Mutating an antibody Fv against GemA

Target, regulatory protein GemA from Gracilinema caldarium (residues unprefixed): MESLQKQTWMKLIHTARRQLNLDDEAYRSILQGAAGVASSKDLQTSNQFDEVMKAFKNLGFRYRQKQEVILPNRASKAQIAYIKKLWDLGSRTKTEAGLRHFLQRIAHVDHVNFLTKQQASAVILALQDVTKKAQKEEPNQDSIK

Starting Fv (heavy chain H:, light chain L:, each numbered sequentially): VH: DVQLQESGPGLVKPSQSLSLTCSVTGYSITSAFNWNWIRQFPGNKLEWMGYIGYDGNTRYNPSLKNRVSITRDTSKNQFFLKLNSVTAEDTARYYCTREIFGFDYWGQGTLVTVSA VL: DIVMTQSQKFMSTSVGDRVSITCKASQNVNEFVAWYQQKPGQSPKLLIYSASSRHTGVPDRFTGSGSGTDFTLTINNMKSEDLADYFCQQDDGYPLTFGAGTKLELK

Here is the predicted structure of the unmutated complex.
């Protein structure tokens, strides 16, 4: 599996290893201690990743001024903004936990920033379906539009 | 208008495989959503069996993982259920459904009886 | 597996009443509960998703509430057409699981 989320995790972990100048023994010890895995490829959850990065940060890891992770096929800023807008327009109750749950269910990622262009298109289509239906349910608007 | 319709044999002998087709109209199964199979036993108990997503990914109920598979034919806009090694306990009404914000579209369901 | 418990199998009611059907999850499922109505010979129909979001075409007299482990479907001003089986369902975790149902009957 090579989700954009997992690709991001691996790039950041390897950046931290390089910055901290960790040999293989120390690096694997940190992964095992923080997340219970032998390799960054074996990370399964965002909590595991967060614990690993916390451990690196405690050892002195710092992002440099212009550190960016380049992700191929990333959803555009316009797609992400539109998803957030559609989410806010949907049902009466919208939460960030609700959005994360939906993204996990449809795209297997925890945040809009990890969507590919294709995944973002599917998310938009699903949200448009729900949003159009919710807007049509006003008492003064019948089922036909 | 989204419509789902189940088809397949209504009678299956023990130890054989159950195979069902869901035909979807009004929405492409590759556009979005998860496309699910749910069964309802005598006595009305509902059990989620699994799905195939718009992207082709599958997930199965662990209680069935060794016996169940879900596949699709995107050119016909159909997805399929196969349940192996059936017993009388698999007698149920089988539904196909669409899901992300609840199971919002259901087929009429098809009764499958497993009997010698 | 997350167990969804509907403690009342049957509920007797009268037209015009306010009816509340309860559902309890065996663990925290946040707001990720849906409710379905099923009439004899029909497929289930979605009423509520995400605890309180009403599905398209569902009358305002149906409301959902709750979070965590305790959830309620309330029917205000009960009508004869509301006599049916009602099921709760969680989608917080896999496998997705349903309650055993509550049958709403006339007194």
């Amino acid at each position: 599996m090579e989700s954009l989320q997992k690709q991001t995790w691996m790039k950041l972990i390897h950046t931290a290893r390089r910055q901290l100048n960790l040999d293989d023994e120390a690096y694997r010890s940190i992964l095992q201690g923080a997340a219970g895995v032998a390799s960054s490829k074996d990370l399964q959850t965002s909590n595991q990743f967060d614990e690993v990065m916390k451990a690196f940060k405690n050892l002195g890891f710092r992002y440099r001024q212009k550190q960016e992770v380049i992700l191929p096929n990333r959803a555009s800023k316009a797609q992400i903004a539109y998803i957030k807008k559609l989410w806010d327009l949907g049902s009466r109750t919208k939460t960030e936990a609700g959005l994360r749950h939906f993204l996990q269910r449809i795209a297997h990622v925890d945040h809009v920033n990890f969507l590919t262009k294709q995944q973002a298109s599917a998310v938009i289509l699903a949200l448009q379906d729900v949003t159009k239906k919710a807007q049509k349910e006003e008492p003064n608007q019948d089922s036909i539009k | 208008d989204v419509q789902l319709q189940e088809s397949g044999p209504g009678l299956v002998k023990p130890s054989q495989s159950l195979s069902l087709t869901c035909s979807v109209t009004g929405y492409s199964i590759t556009s979005a959503f998860n496309w699910n199979w749910i069964r309802q036993f005598p006595g009305n108990k509902l059990e989620w069996m699994g799905y195939i997503g718009y992207d082709g990914n599958t997930r199965y109920n662990p209680s069935l993982k060794n016996r169940v598979s879900i596949t699709r034919d995107t050119s016909k806009n159909q997805f399929f259920l196969k349940l192996n090694s059936v017993t009388a306990e698999d007698t149920a009404r089988y539904y196909c459904t669409r899901e992300i914000f609840g199971f919002d579209y259901w087929g009429q369901g098809t009764l499958v009886t497993v009997s010698a | 597996d997350i167990v969804m418990t509907q403690s009342q199998k049957f509920m007797s009611t009268s037209v015009g009443d306010r009816v509340s059907i309860t559902c309890k999850a065996s663990q925290n499922v946040n707001e990720f509960v849906a409710w379905y109505q099923q009439k004899p010979g029909q497929s289930p129909k979605l009423l509520i998703y995400s605890a309180s979001s009403r599905h398209t075409g569902v009358p305002d007299r149906f409301t959902g509430s709750g979070s965590g482990t305790d959830f309620t479907l309330t029917i205000n001003n009960m009508k004869s057409e509301d006599l049916a089986d009602y099921f709760c369902q969680q989608d917080d975790g896999y496998p997705l699981t349903f309650g055993a149902g509550t049958k709403l009957e006339l007194k």

All structures and outcomes here were predicted by computation, and none was checked by experiment.

1. H:A32F enlarged a CDR-H1 alanine that rested against A122 and A126. Predicted binding was essentially unchanged, and the starting design remained the parent. The ring also reached F102, I106, A107 and V123, but the pose shifted and H:Y54 left I106 and A122, so gains and losses may have cancelled.

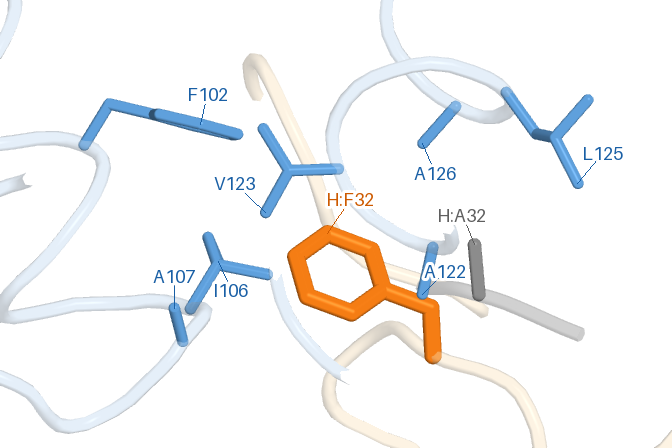
H:A32F near F102, I106, A122 and A126, with the old side chain gray, the new one orange and target residues blue. Here and below, any dashes link polar atoms that lie close in one sampled model; the text goes by what most predictions agree on, which may be fewer bonds.

2. H:I100T replaced a CDR-H3 isoleucine lying against F102, R105 and I106. Predicted binding was sharply reduced, and the parent was kept. The complex could not be modelled reliably. Threonine may have given up nonpolar contact without gaining a compensating interaction.

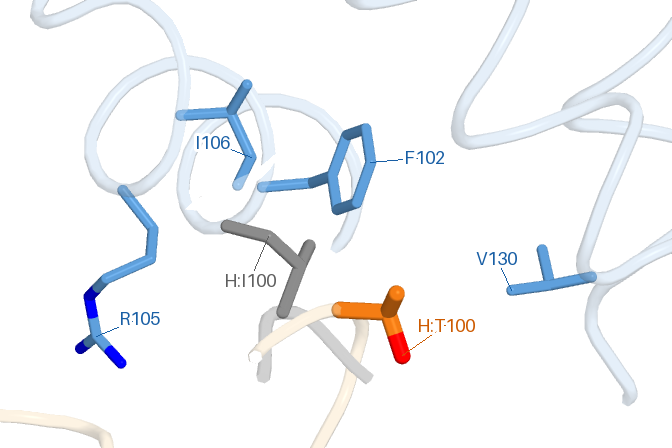
H:I100T with F102, R105, I106 and V130.

3. H:N57E, H:Y105N and L:Y49D were combined. In the parent, H:N57 (CDR-H2) hydrogen-bonded to H108, H:Y105 (CDR-H3) leaned on and hydrogen-bonded to K133, and L:Y49 (framework) grazed V130. The mutant showed greatly reduced predicted binding and was dropped. No dependable pose emerged, and the loss could not be assigned to any one mutation.

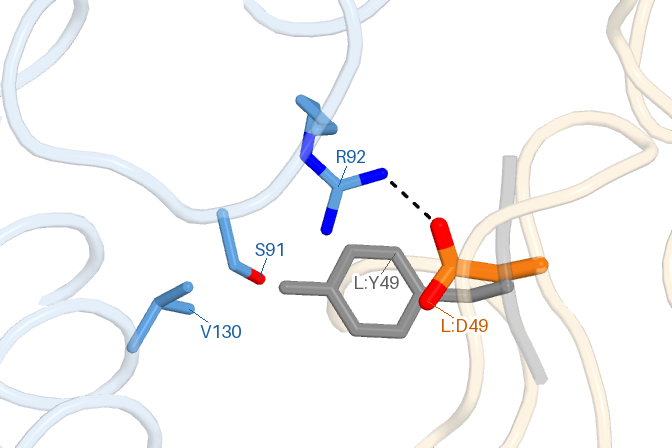
L:Y49D with S91, R92 and V130.

4. H:F33Y added a hydroxyl to a CDR-H1 ring touching A126 and D129. Predicted binding stayed about the same, so the parent stood. The tyrosine kept the A126 contact, and both it and H:Y27 hydrogen-bonded to D129. Those bonds may only have repaid the cost of displacing water from the carboxylate.

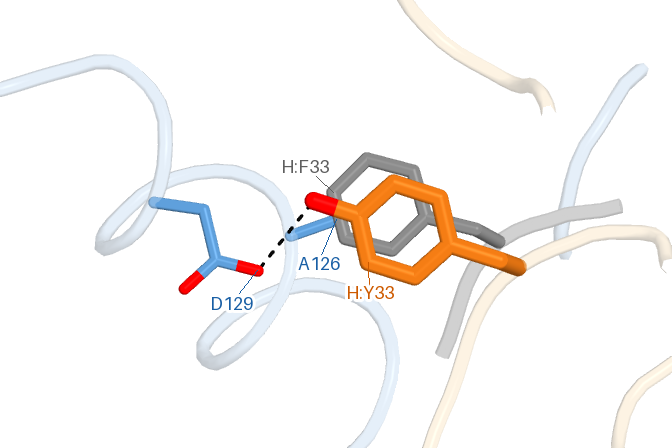
H:F33Y beside A126 and D129.

5. L:D91G removed a CDR-L3 side chain that hydrogen-bonded to H101 and lay against R105 in a salt bridge. A large reduction in predicted binding followed, and the mutation was discarded. Glycine held both residues through its backbone alone, while H:I100 lost R105 and H:F101 lost A126. The missing side chain and added flexibility probably loosened this region.

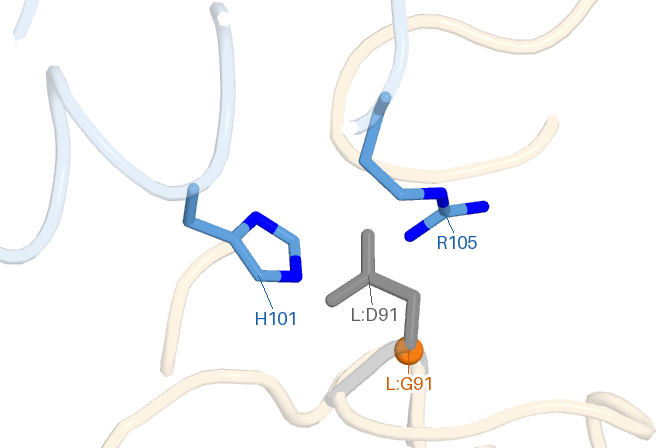
L:D91G beside H101 and R105.

6. H:D55W, L:R54S and L:D91Y came together. H:D55 (CDR-H2) had brushed H108, L:R54 (CDR-L2) had sat near the similarly charged R92, and L:D91 had engaged H101 and R105. Predicted binding was reduced, leaving the parent in place. The tryptophan met I106, A107 and H108, and the serine removed a likely repulsion. The tyrosine covered H101 and R105 but lacked the aspartate's polar side-chain bonds, a plausible cost that this combination did not isolate.

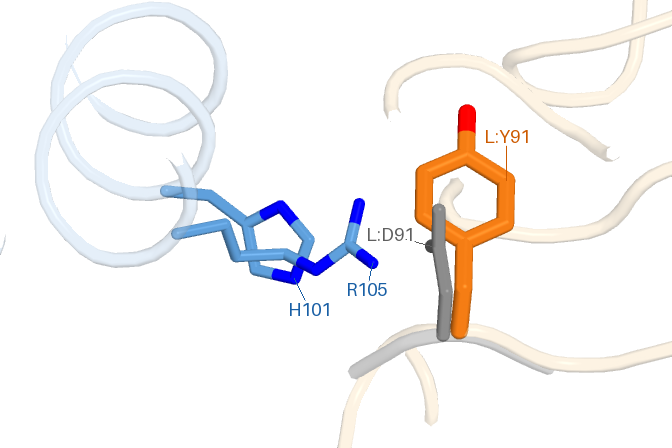
L:D91Y beside H101 and R105.

7. L:S53T added a methyl group to a CDR-L2 serine at the fringe of R92 and T93. This left predicted binding effectively unchanged and was not retained. Threonine only skimmed R92, apparently offering nothing new to this target loop.

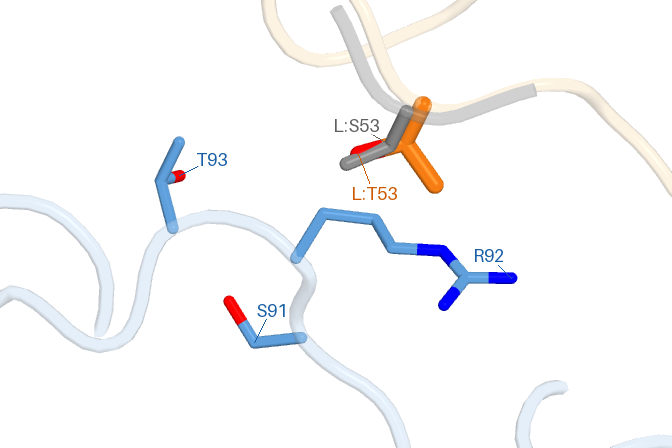
L:S53T with S91, R92 and T93.

8. H:I100N and L:D92Q changed the isoleucine against F102, R105 and I106 and a CDR-L3 aspartate in marginal contact with H101. Predicted binding improved, and this mutant became the parent. The asparagine sat against A126 instead and hydrogen-bonded to its backbone, H:E99 gained packing against R105, and the glutamine stayed peripheral. An amide may reach a polar partner that threonine could not, although neither mutation was tried alone.

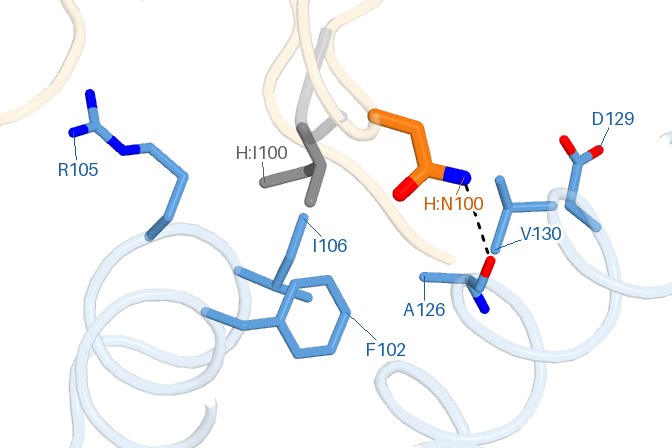
H:I100N with F102, R105, I106, A126 and D129.

9. L:Y94R replaced a CDR-L3 tyrosine that lay along R105 and hydrogen-bonded to it. Predicted binding was about level with the parent, which was kept. The arginine scarcely met R105, and the salt bridge from H:D104 to K133 disappeared. A new hydrogen bond from the H:N100 backbone to R105 may have compensated.

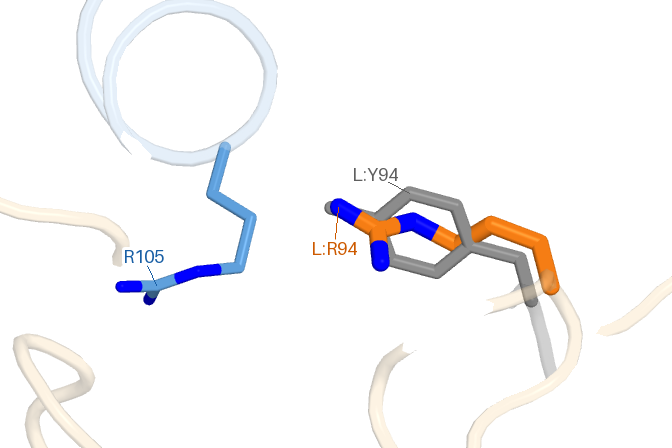
L:Y94R beside R105.

10. H:Y27L exchanged a CDR-H1 tyrosine that lightly touched L125. With predicted binding improved, the mutation was carried forward. Leucine had no persistent target contact, but H:Y54 regained I106, and H:F101 and L:Y49 met R92. The benefit was probably indirect, perhaps arising from how the loops settled.

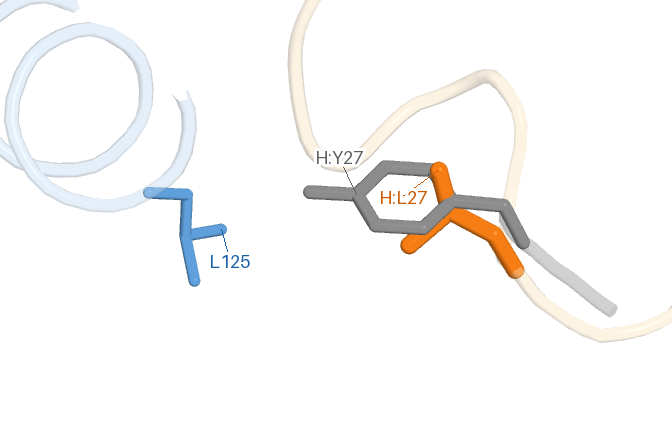
H:Y27L near L125.

11. L:N30D, L:S53D and L:Y94N altered all three light-chain CDRs. L:N30 had no lasting target contact, L:S53 by then rested on R92, and L:Y94 still bonded to R105. Predicted binding improved, and all three entered the parent. L:D53 contacted R92 and T93, hydrogen-bonding to the side chain and backbone of T93, while L:D30 and L:N94 made no stable contacts. A carboxylate accepting hydrogen bonds beside an arginine was a plausible source of the gain, but its contribution was not separated.

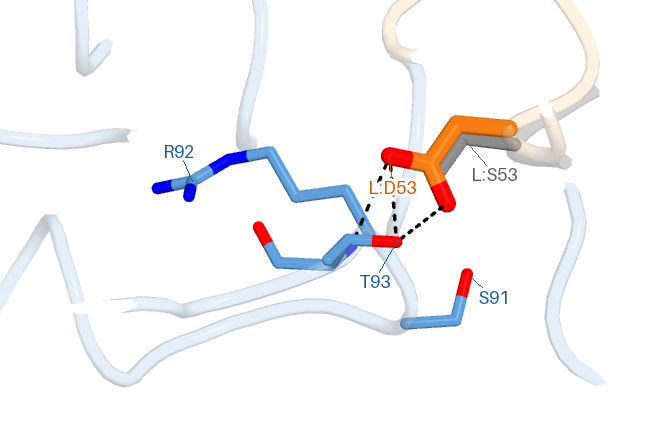
L:S53D with S91, R92 and T93.

12. H:F101W enlarged a CDR-H3 ring nestled among W87, F102, L127 and V130. The mutation reduced predicted binding and was set aside. Tryptophan reached R92 but lost L127, suggesting that the larger ring fitted this hydrophobic pocket less well.

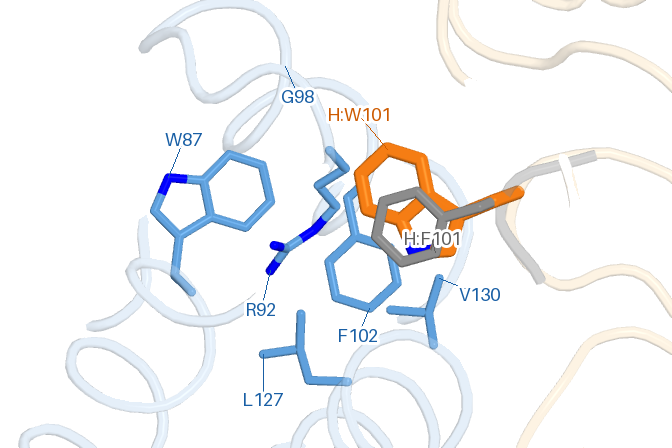
H:F101W among W87, R92, F102, L127 and V130.

13. L:F32V shrank a CDR-L1 residue spanning A97, G98 and H101. Predicted binding was reduced, and the parent stayed. Valine retained only H101, and added contacts with R105 elsewhere did not make up the difference. A broad ring probably covered the flat helix surface around G98 better.

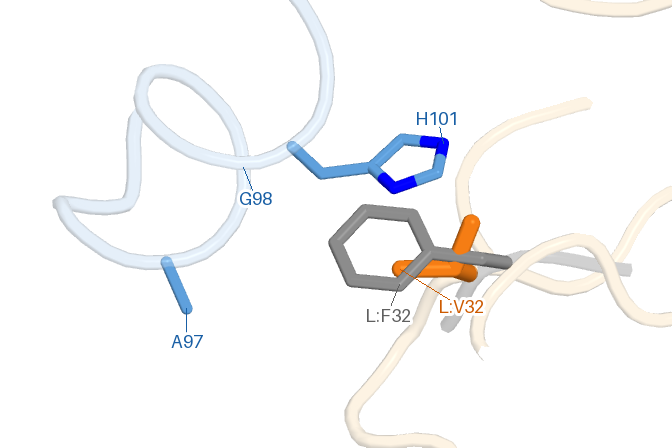
L:F32V with A97, G98 and H101.

14. H:S31W replaced a CDR-H1 serine just within reach of A122 and L125. There was no appreciable change in predicted binding, and the mutation was not adopted. Tryptophan lay against L125, probably too peripheral a contact to matter.

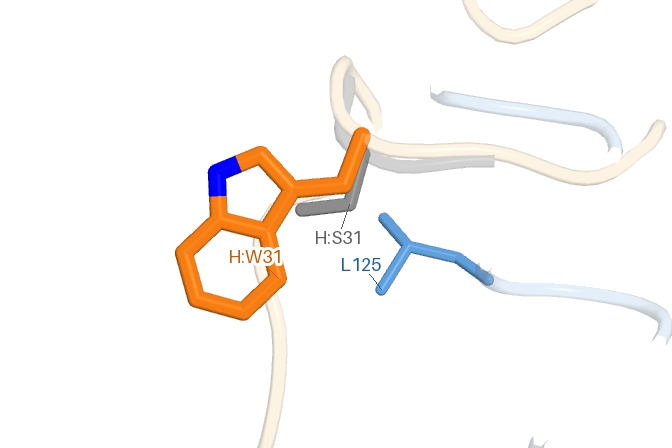
H:S31W beside L125.

The best design was mutant 11, with predicted binding greatly improved over the start and a confidently modelled interface. It carried H:Y27L, H:I100N, L:N30D, L:S53D, L:D92Q and L:Y94N.

Final Fv: VH: DVQLQESGPGLVKPSQSLSLTCSVTGLSITSAFNWNWIRQFPGNKLEWMGYIGYDGNTRYNPSLKNRVSITRDTSKNQFFLKLNSVTAEDTARYYCTRENFGFDYWGQGTLVTVSA VL: DIVMTQSQKFMSTSVGDRVSITCKASQNVDEFVAWYQQKPGQSPKLLIYSASDRHTGVPDRFTGSGSGTDFTLTINNMKSEDLADYFCQQDQGNPLTFGAGTKLELK

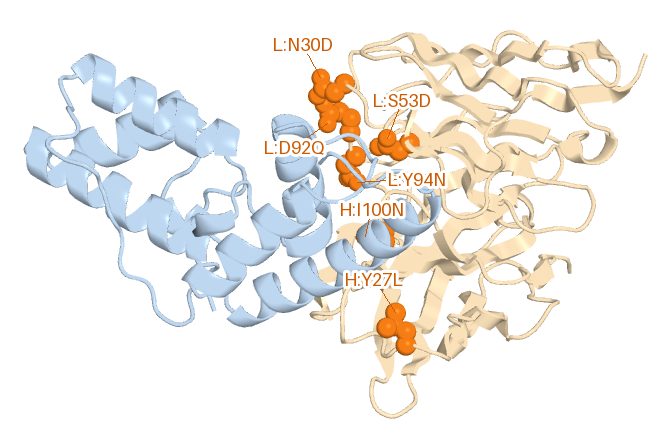
The final complex, with GemA pale blue, the Fv pale orange and the mutated side chains as orange spheres.

Overall, the predictions favored well-fitted aromatic rings on the GemA helices: phenylalanine at H:101 among W87, F102, L127 and V130, and at L:32 across A97, G98 and H101. H:A32, H:F33 and H:Y54 covered the surface around I106, A122 and A126.

Around these, the favored design placed polar groups against specific partners. L:D91 hydrogen-bonded to H101, H:N100 to A126 and D129, and L:D53 to T93, though the latter two arrived alongside other mutations. Salt bridges joined H:E99 to R105, H:R98 to D129 and H:D104 to K133. Leucine was preferred to tyrosine at H:27 despite lacking steady target contact, and L:94 did not need tyrosine.

The predictions argued against threonine at H:100, tryptophan at H:101, valine at L:32 and glycine at L:91. Extra bulk at H:31 or H:32 added contact without improving predicted binding.